# A helical minibinder against a DUF3105 domain

The target, a DUF3105 domain-containing protein from Thermoleophilia: MKAAGCKLTDYKGKSREHLTDLSKKVAYDSSPPTQGEHYEVAAEDGAYDDAPDVKELVHALEHGRMVTWVKKSLPEDDRAGLKALFDEDSYQSILTPDTTGMRSQVAASAWTRDPTPNGTGHLLACPKFDDGVYDALRAFKDEYRGNGPEPVP

The starting binder, 87 residues long: GLTRKERLGSPEAVRLEYLRLLLRLERAVRKYNRTGDPEVYEKVKETMRIMIQELGVAPSEIVEQLEKLEVDVEDAVNRVVKELAAQ

This is the structural model for those sequences.
């Protein structure tokens, strides 16, 4: 994961609460988020041209999904490469443009169940995009996908 | 055949489907406001038709929720409300 200058950071899970007020702003501990309050509905798996709401994405993290976030300014060829990587193994995975204002060109988040009840958020932040990012994303997926606090198939 | 409400089978399932459709609508309306794409307009219209005609959601509730989400409703959303009311 360090070959591309990527950094892995863990965040203590703070909340699994559902937001009933759709307009409530949430201050997450990271950008992009890895855990926390979220909408009652989860974003569906897949690659998105138009990002789901962040609070839908956080719910998907609780379900054990890996979310890959791509800076909107990333060149089209690099975005196509990330889409190809996503298509290689898209099980319980989401690929989305970033709307959180992240500083990295590519990031990935996952939420794992230990310690209970709120688990641990994991952030892979890659400030620069290069071919090493693909191996970092594969390793992140292998380590964290599918282990969320609310496992859903 | 069965209506969407009947296929969903419970008030809770209907409520979650409403929420899912509302968030999908938000994305589509923002995209239409940005691009003016007629295909996106048709997605806005179909999403609202399902919410209003199949789930029984009042058009004013949809407008209110989109306004809370700071979505501009003056173009596509208001036009669709008028078009569906004319059917």
């Amino acid at each position: 994961m360090k070959a591309a200058g990527c950094k892995l950071t863990d965040y203590k899970g703070k909340s699994r609460e559902h937001l009933t007020d759709l307009s409530k702003k949430v201050a997450y501990d990271s950008s992009p988020p890895t855990q926390g309050e979220h909408y009652e509905v989860a974003a569906e798996d897949g690659a998105y041209d138009d990002a789901p709401d962040v609070k839908e994405l956080v719910h998907a993290l609780e379900h054990g999904r890996m979310v890959t976030w791509v800076k909107k300014s990333l060149p089209e060829d690099d975005r196509a490469g990330l889409k190809a990587l996503f298509d290689e193994d898209s099980y319980q995975s989401i690929l989305t443009p970033d709307t959180t204002g992240m500083r990295s060109q590519v990031a990935a988040s996952a939420w794992t169940r230990d310690p209970t009840p709120n688990g641990t958020g994991h952030l892979l932040a890659c400030p620069k995009f290069d071919d090493g990012v693909y191996d970092a994303l594969r390793a992140f997926k292998d380590e964290y996908r599918g282990n969320g606090p609310e496992p859903v198939p | 055949g069965l209506t969407r409400k009947e296929r969903l089978g419970s008030p809770e399932a209907v409520r979650l489907e409403y929420l899912r459709l509302l968030l999908r609508l938000e994305r589509a309306v923002r995209k239409y406001n940005r691009t003016g794409d007629p295909e996106v307009y048709e997605k806005v219209k179909e999403t609202m038709r399902i919410m209003i005609q199949e789930l029984g959601v009042a058009p004013s509730e949809i407008v209110e929720q989109l306004e809370k989400l700071e979505v501009d409703v003056e173009d596509a959303v208001n036009r669709v409300v008028k078009e569906l009311a004319a059917q």

The site is mostly loops and distinctly acidic. Target L22, Y39 and V41 offer nonpolar surface, with the carboxylates of E40, E44, D50, D53 and E56 nearby. The binder faces it mainly with helix 2, where L16, L19 and L23 supply packing and R15, R27, K31 and R34 form salt bridges. Binder L69, on helix 4, rests against target L22.

All structures and binding changes here are computed, and none has been checked by measurement. Each candidate is built from, and compared with, the best design so far, which we call the reference.

## Helix 3 and the face of helix 2

We begin with M to I at position 51, on binder helix 3, where the methionine has no stable contact with the target. This candidate is predicted to outperform the reference in binding, and the edit is carried forward. The isoleucine makes no stable contact either, but binder R24 gains a salt bridge to target E44. Altered packing within the binder may be adjusting how helix 2 is presented.

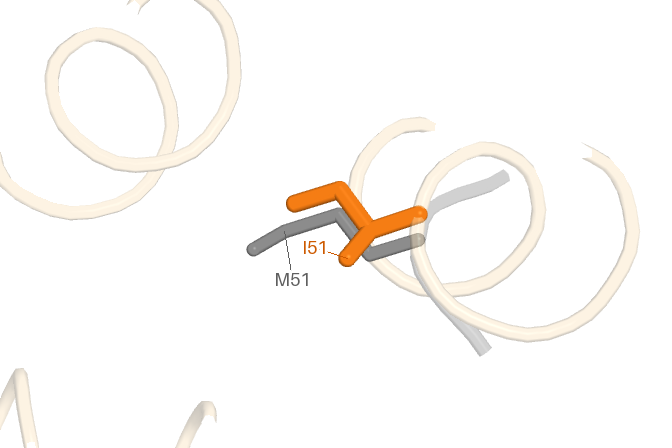
M to I at position 51, with the old side chain gray and the new one orange; target residues, blue in these close-ups, are too distant to appear here. In every panel, a dashed line is a polar contact in that particular model; a bond that most other predictions lack is treated as absent in the text.

Next is R to E at position 20, where the binder's arginine grazes target V41 and E44. The computed call is weakened binding, so the arginine stays. The glutamate lands close to target E44, and repulsion between the carboxylates is the likely cost. Even a lightly touching residue can matter through its charge.

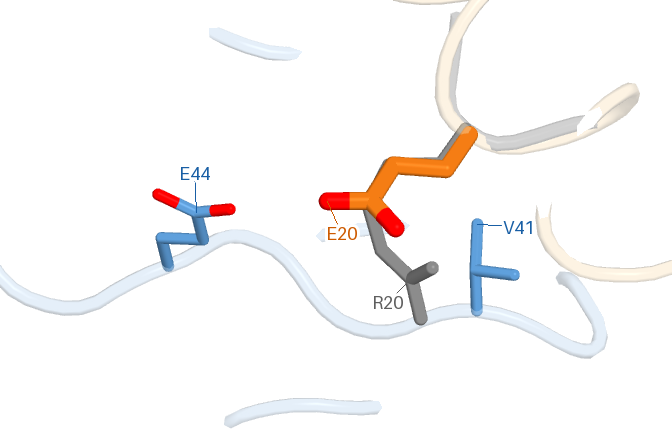
R to E at position 20, beside target V41 and E44.

Binder R27 packs against target D50 and forms a salt bridge with E56. If we introduce R to L at position 27, the prediction is much looser binding. No reliable bound arrangement emerges, so there are no new contacts to read. Presumably a short, neutral side chain cannot replace one that reaches into an acidic patch and pairs with it.

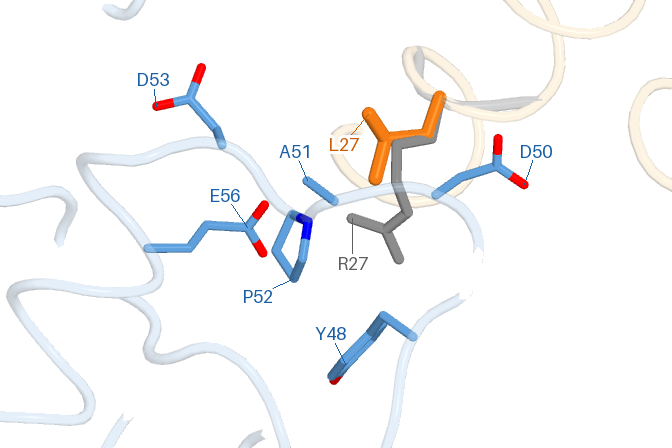
R to L at position 27, overlaid on the reference pose near target D50, D53 and E56.

The following candidate combines L to V at position 22 with K to H at position 31. Binder L22 only brushes the target's own L22, while binder K31 lies against target D50 and pairs with its charge. The predicted effect on binding is a large reduction, and the complex cannot be modelled with confidence. Histidine is shorter than lysine and mostly neutral, and valine is a poorer helix former than leucine. Either edit could be responsible.

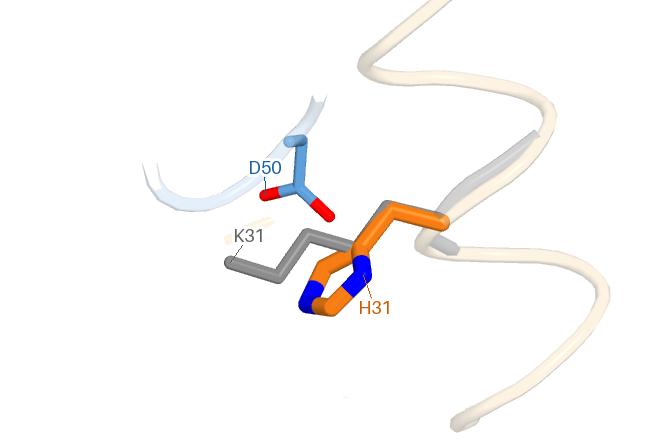
K to H at position 31, overlaid on the reference pose beside target D50.

## Helices 2 and 4 along the target's loops

On helix 4 we have K to I at position 68, where the binder's lysine lightly touches target S23. This candidate is predicted to underperform the reference. The binder docks differently, and the isoleucine finds no lasting partner. The lysine's length or charge may help set the orientation, although so light a contact hardly explains the shift.

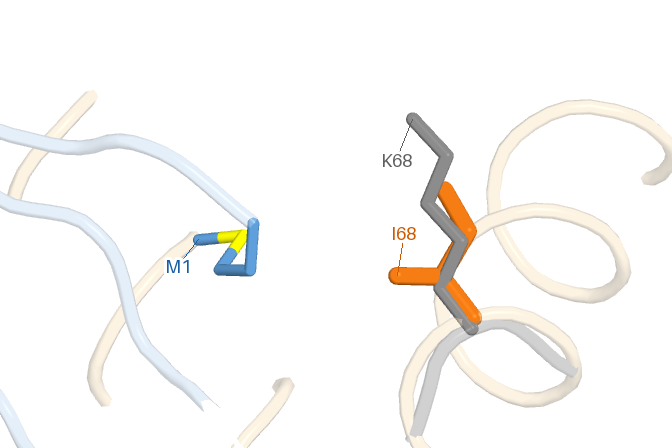
K to I at position 68, with the reference binder overlaid on the candidate's pose and target M1 drawn.

Now take L to M at position 22 alone, replacing the binder leucine that skims target L22. The call is weaker predicted binding. Methionine touches the same residue just as lightly, while binder L16 gains packing on target E40 and binder L23 on target L22. These contacts do not account for the loss, a reminder that added contacts need not mean a better design.

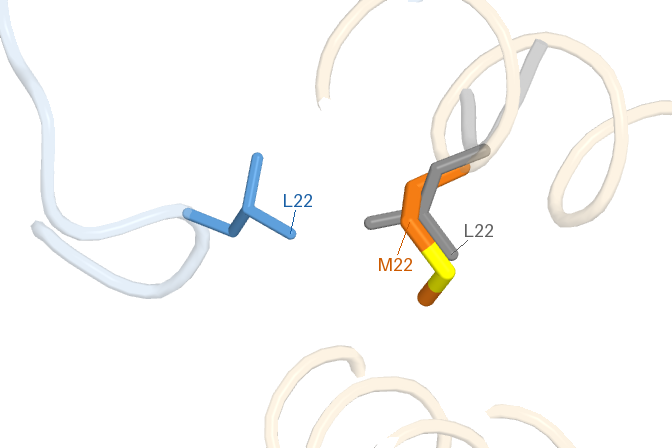
L to M at position 22 of the binder, next to target L22.

With R to F at position 27, we again replace the binder arginine that lies on target D50 and bridges to E56. We can expect far looser binding, and the model settles on no dependable pose. An aromatic ring does no more to rescue this position than leucine does, which suggests that it needs the arginine's charge and reach.

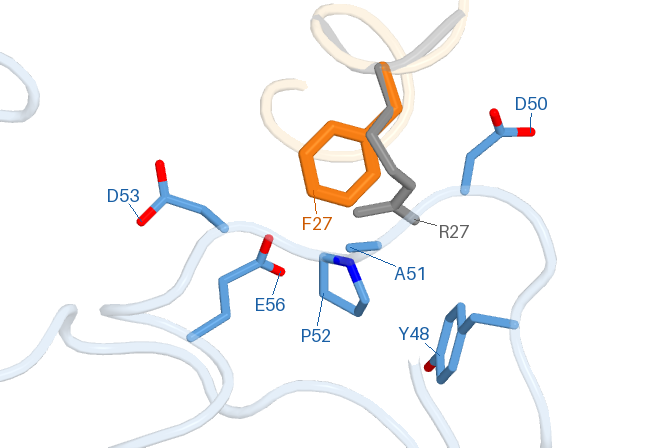
R to F at position 27, overlaid on the reference pose near target D50, D53 and E56.

Earlier in helix 2, binder R15 forms a salt bridge with target E40. The computed effect of R to P at position 15 is a large reduction in binding. The binder takes up another pose, with the proline making no persistent contact. Proline removes the charge and also lacks the backbone NH that a helix needs for hydrogen bonding, so both changes may contribute.

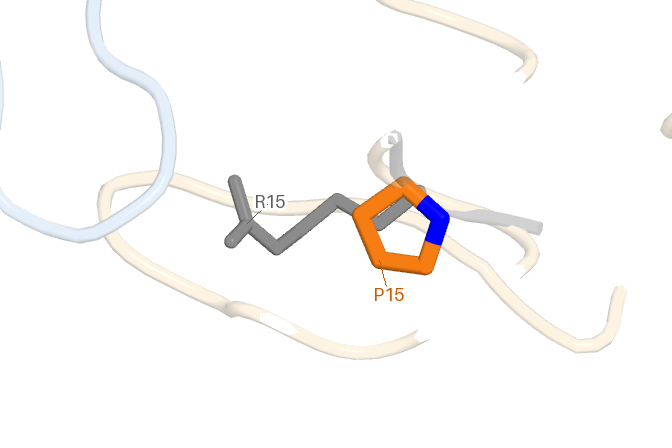
R to P at position 15, with the reference binder overlaid on the candidate's pose and no target residue near enough to draw.

Then comes Y in place of a packing leucine: L to Y at position 19, where the binder sits against target L22 and V41. Predicted binding falls short of the reference. The tyrosine makes only glancing contact with target T20, L22, E40 and V41, although binder L16 now packs on target E40 and binder L22 on target L22. The ring seems to fit poorly where leucine sits snugly.

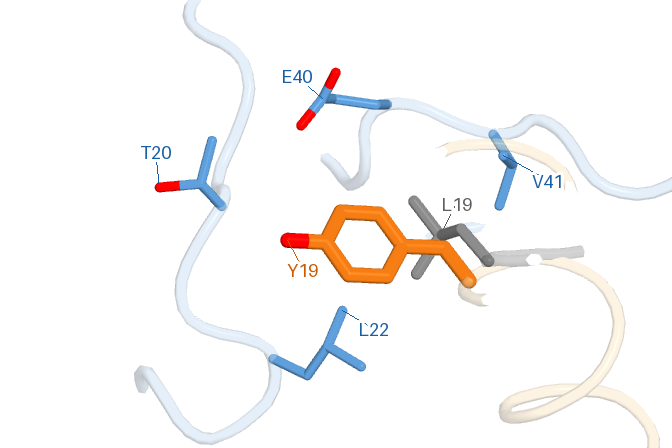
L to Y at position 19, among target T20, L22, E40 and V41.

K to L at position 68 again replaces the binder lysine at the edge of target S23. The modelled verdict is weakened binding. As with isoleucine, the pose changes and the new side chain holds no stable contact. The shared result points to the loss of lysine more than to the shape of its replacement.

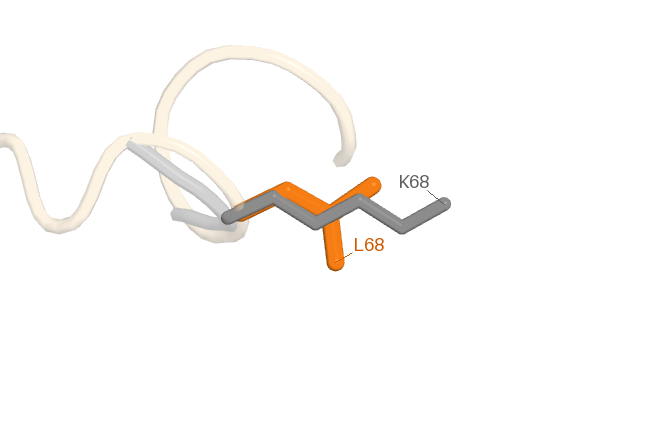
K to L at position 68, with the reference binder overlaid on the candidate's pose and no target residue within range.

## Around target L22, Y39 and V41

This candidate pairs Y to F at position 18 with L to F at position 23. Binder Y18 has no consistent target contact, and binder L23 packs against target Y39 and E56. With both edits the prediction is tighter binding, and this becomes the reference.

Binder F18 remains out of contact, while F23 keeps the leucine's partners and adds target V41. On helix 4, binder Q65 and K68 now pack on target L22, and K68 on S23 as well. The larger ring plausibly fills the space by target Y39 and V41 better, but F18 could be acting through the binder's fold, so neither edit can take the credit alone.

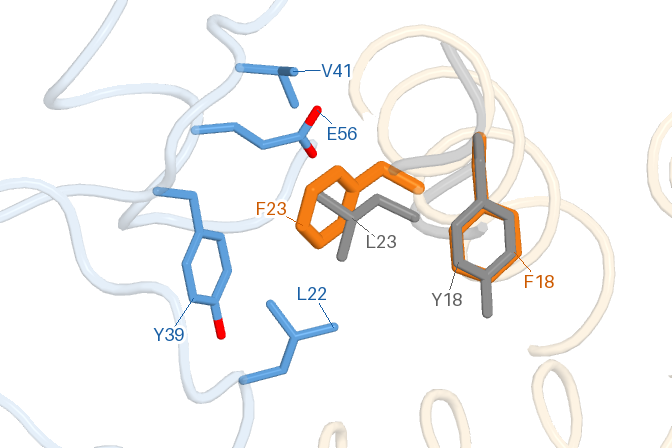
L to F at position 23 and Y to F at position 18, with target L22, Y39, V41 and E56.

In this reference, binder L19 packs against target E40 and V41. The predicted effect of L to F at position 19 is a steep drop in binding, and no credible complex is found. Since tyrosine also fares worse here, the trouble is probably the bulk and flat shape of the ring, with or without a hydroxyl.

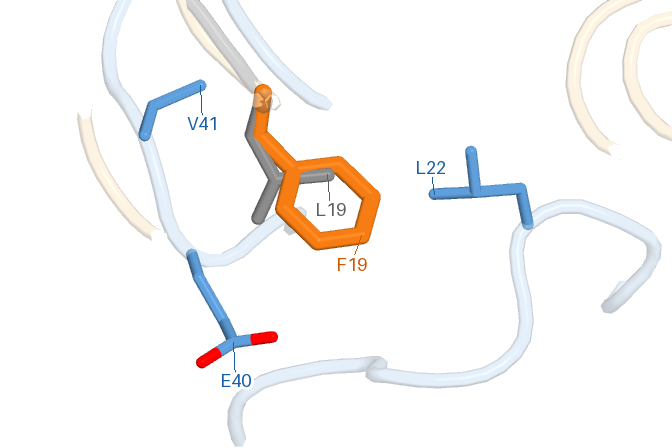
L to F at position 19, overlaid on the reference pose near target L22, E40 and V41.

Next we make K to Q at position 68, where the binder's lysine now lies along target L22 and S23. The candidate is predicted to bind far less well than the reference, and its placement is unresolved. Polarity alone is evidently not enough. Every replacement tried here is shorter and uncharged, so lysine's reach, or its charge near an acidic target, may be what counts.

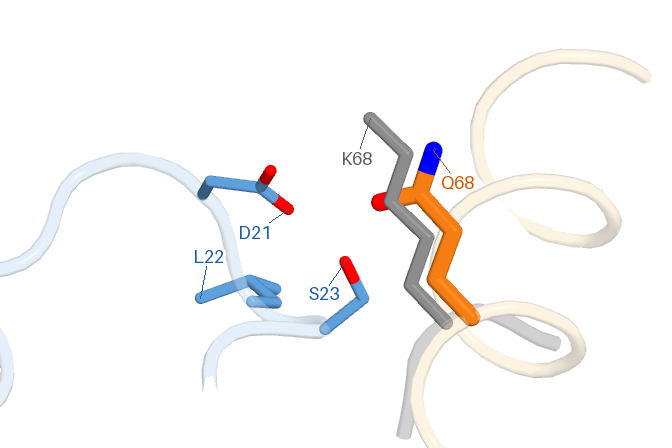
K to Q at position 68, overlaid on the reference pose near target D21, L22 and S23.

For L to I at position 16, where the binder's leucine just reaches target E40 and V41, the computed call is essentially unchanged binding. The reference keeps its leucine. Isoleucine packs more definitely on target V41 but no longer touches E40, so this peripheral position appears to accept either shape.

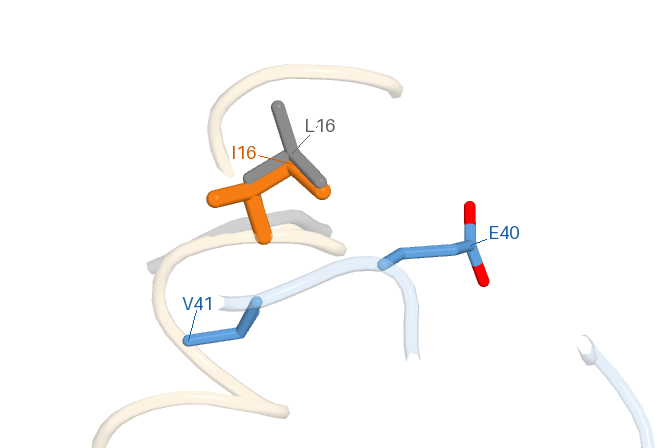
L to I at position 16, beside target E40 and V41.

Binder Q65 rests on target L22. If we introduce Q to S at position 65, predicted binding holds about steady, and the edit is not kept. Serine makes only slight contact with target L22, while binder F23 picks up packing on that residue. One change may offset the other, or the glutamine may simply contribute little.

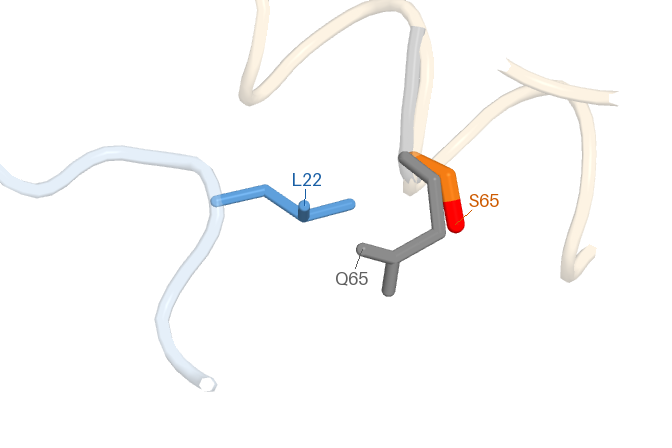
Q to S at position 65, next to target L22.

In the loop after helix 4, binder E70 forms a salt bridge with target K25. The effect of E to D at position 70 is predicted to be roughly neutral, so the reference stands. Aspartate makes the same bridge, probably because the loop and the lysine are flexible enough to accommodate a shorter side chain.

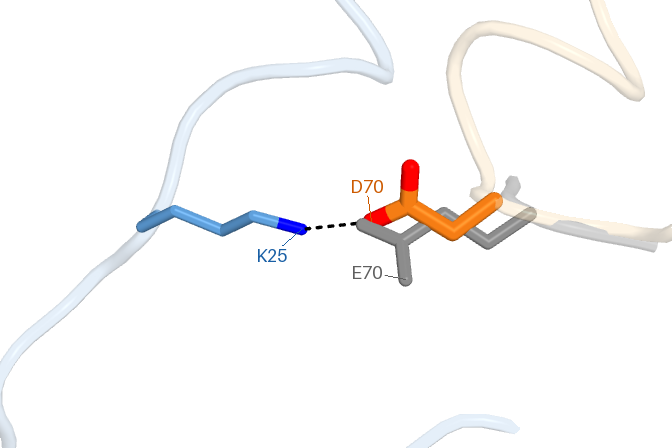
E to D at position 70, with target K25.

## The acidic patch at D53 and E56

Here the edit is E to Q at position 26, where the binder's glutamate sits close to the like charges of target D53 and E56. The candidate is predicted to outperform the reference and takes its place. Glutamine hydrogen-bonds to target D53, and binder F23 now packs against D53 too. Swapping a carboxylate for an amide keeps nearly the same shape while supplying a hydrogen-bond donor, which likely turns a repulsion into an attraction.

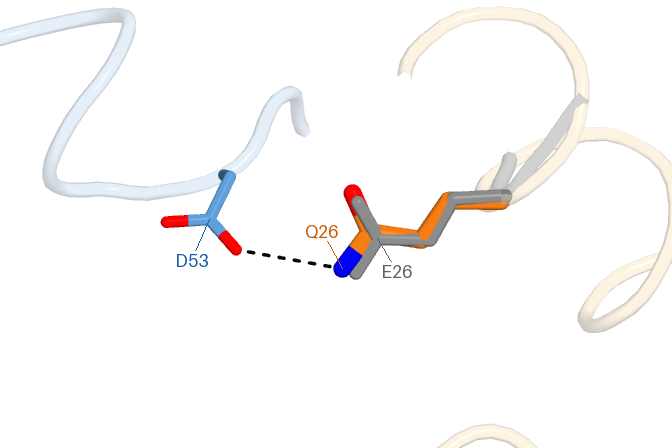
E to Q at position 26, beside target D53.

We then combine F to W at position 23 with R to L at position 27. Binder F23 packs on target Y39, V41, D53 and E56, and binder R27 lies against A51 while bridging to E56. The computed call is greatly weakened binding, with no trustworthy pose. The leucine edit alone has already produced such a loss in an earlier reference, so this tells us little about tryptophan.

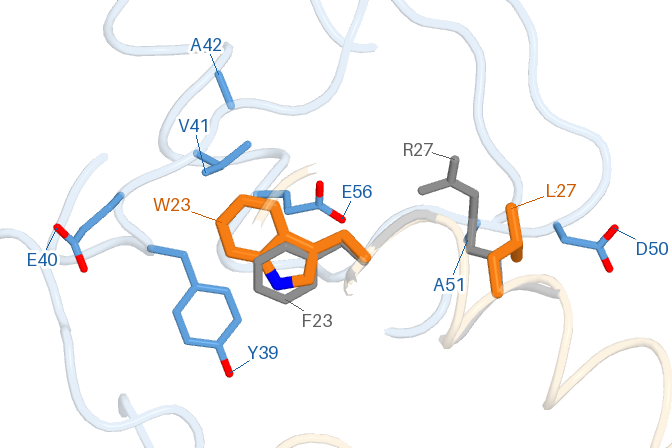
F to W at position 23 and R to L at position 27, overlaid on the reference pose near target Y39, V41, D50 and E56.

## The interface as a whole

The best design carries M to I at position 51, Y to F at position 18, L to F at position 23 and E to Q at position 26. Its interface is modelled with confidence, and it is predicted to bind far better than the starting binder.

Its sequence: GLTRKERLGSPEAVRLEFLRLLFRLQRAVRKYNRTGDPEVYEKVKETMRIIIQELGVAPSEIVEQLEKLEVDVEDAVNRVVKELAAQ

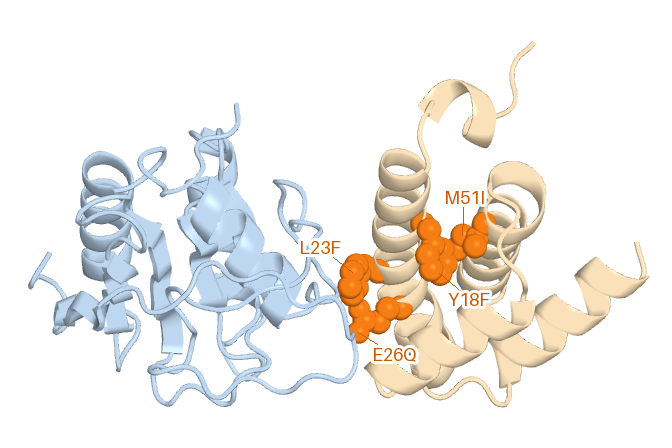
The whole final complex, with the target pale blue, the binder pale orange and the side chains that differ from the start as orange spheres.

The predictions favor a helix that lays nonpolar side chains against target Y39 and V41 and meets the surrounding acids with positive charges or hydrogen-bond donors. On the binder, that means leucine at 19, arginine at 27 for target E56, arginine at 15 for E40, and glutamine at 26 for D53. Phenylalanine at 23 is favored in company with phenylalanine at 18. Binder K31 and R34 both pair with target D50, though neither is tested alone.

At the edges, the models prefer the binder to keep lysine at 68, arginine at 20 and leucine at 22, with isoleucine at 51 away from the contact surface. Conservative edits are tolerated at 16, 65 and 70, where either acid can pair with target K25. The predictions argue against aromatic rings at 19, hydrophobic replacements at 27, uncharged residues at 68, proline at 15, and carboxylates at 20 or 26, where they face the target's own acids.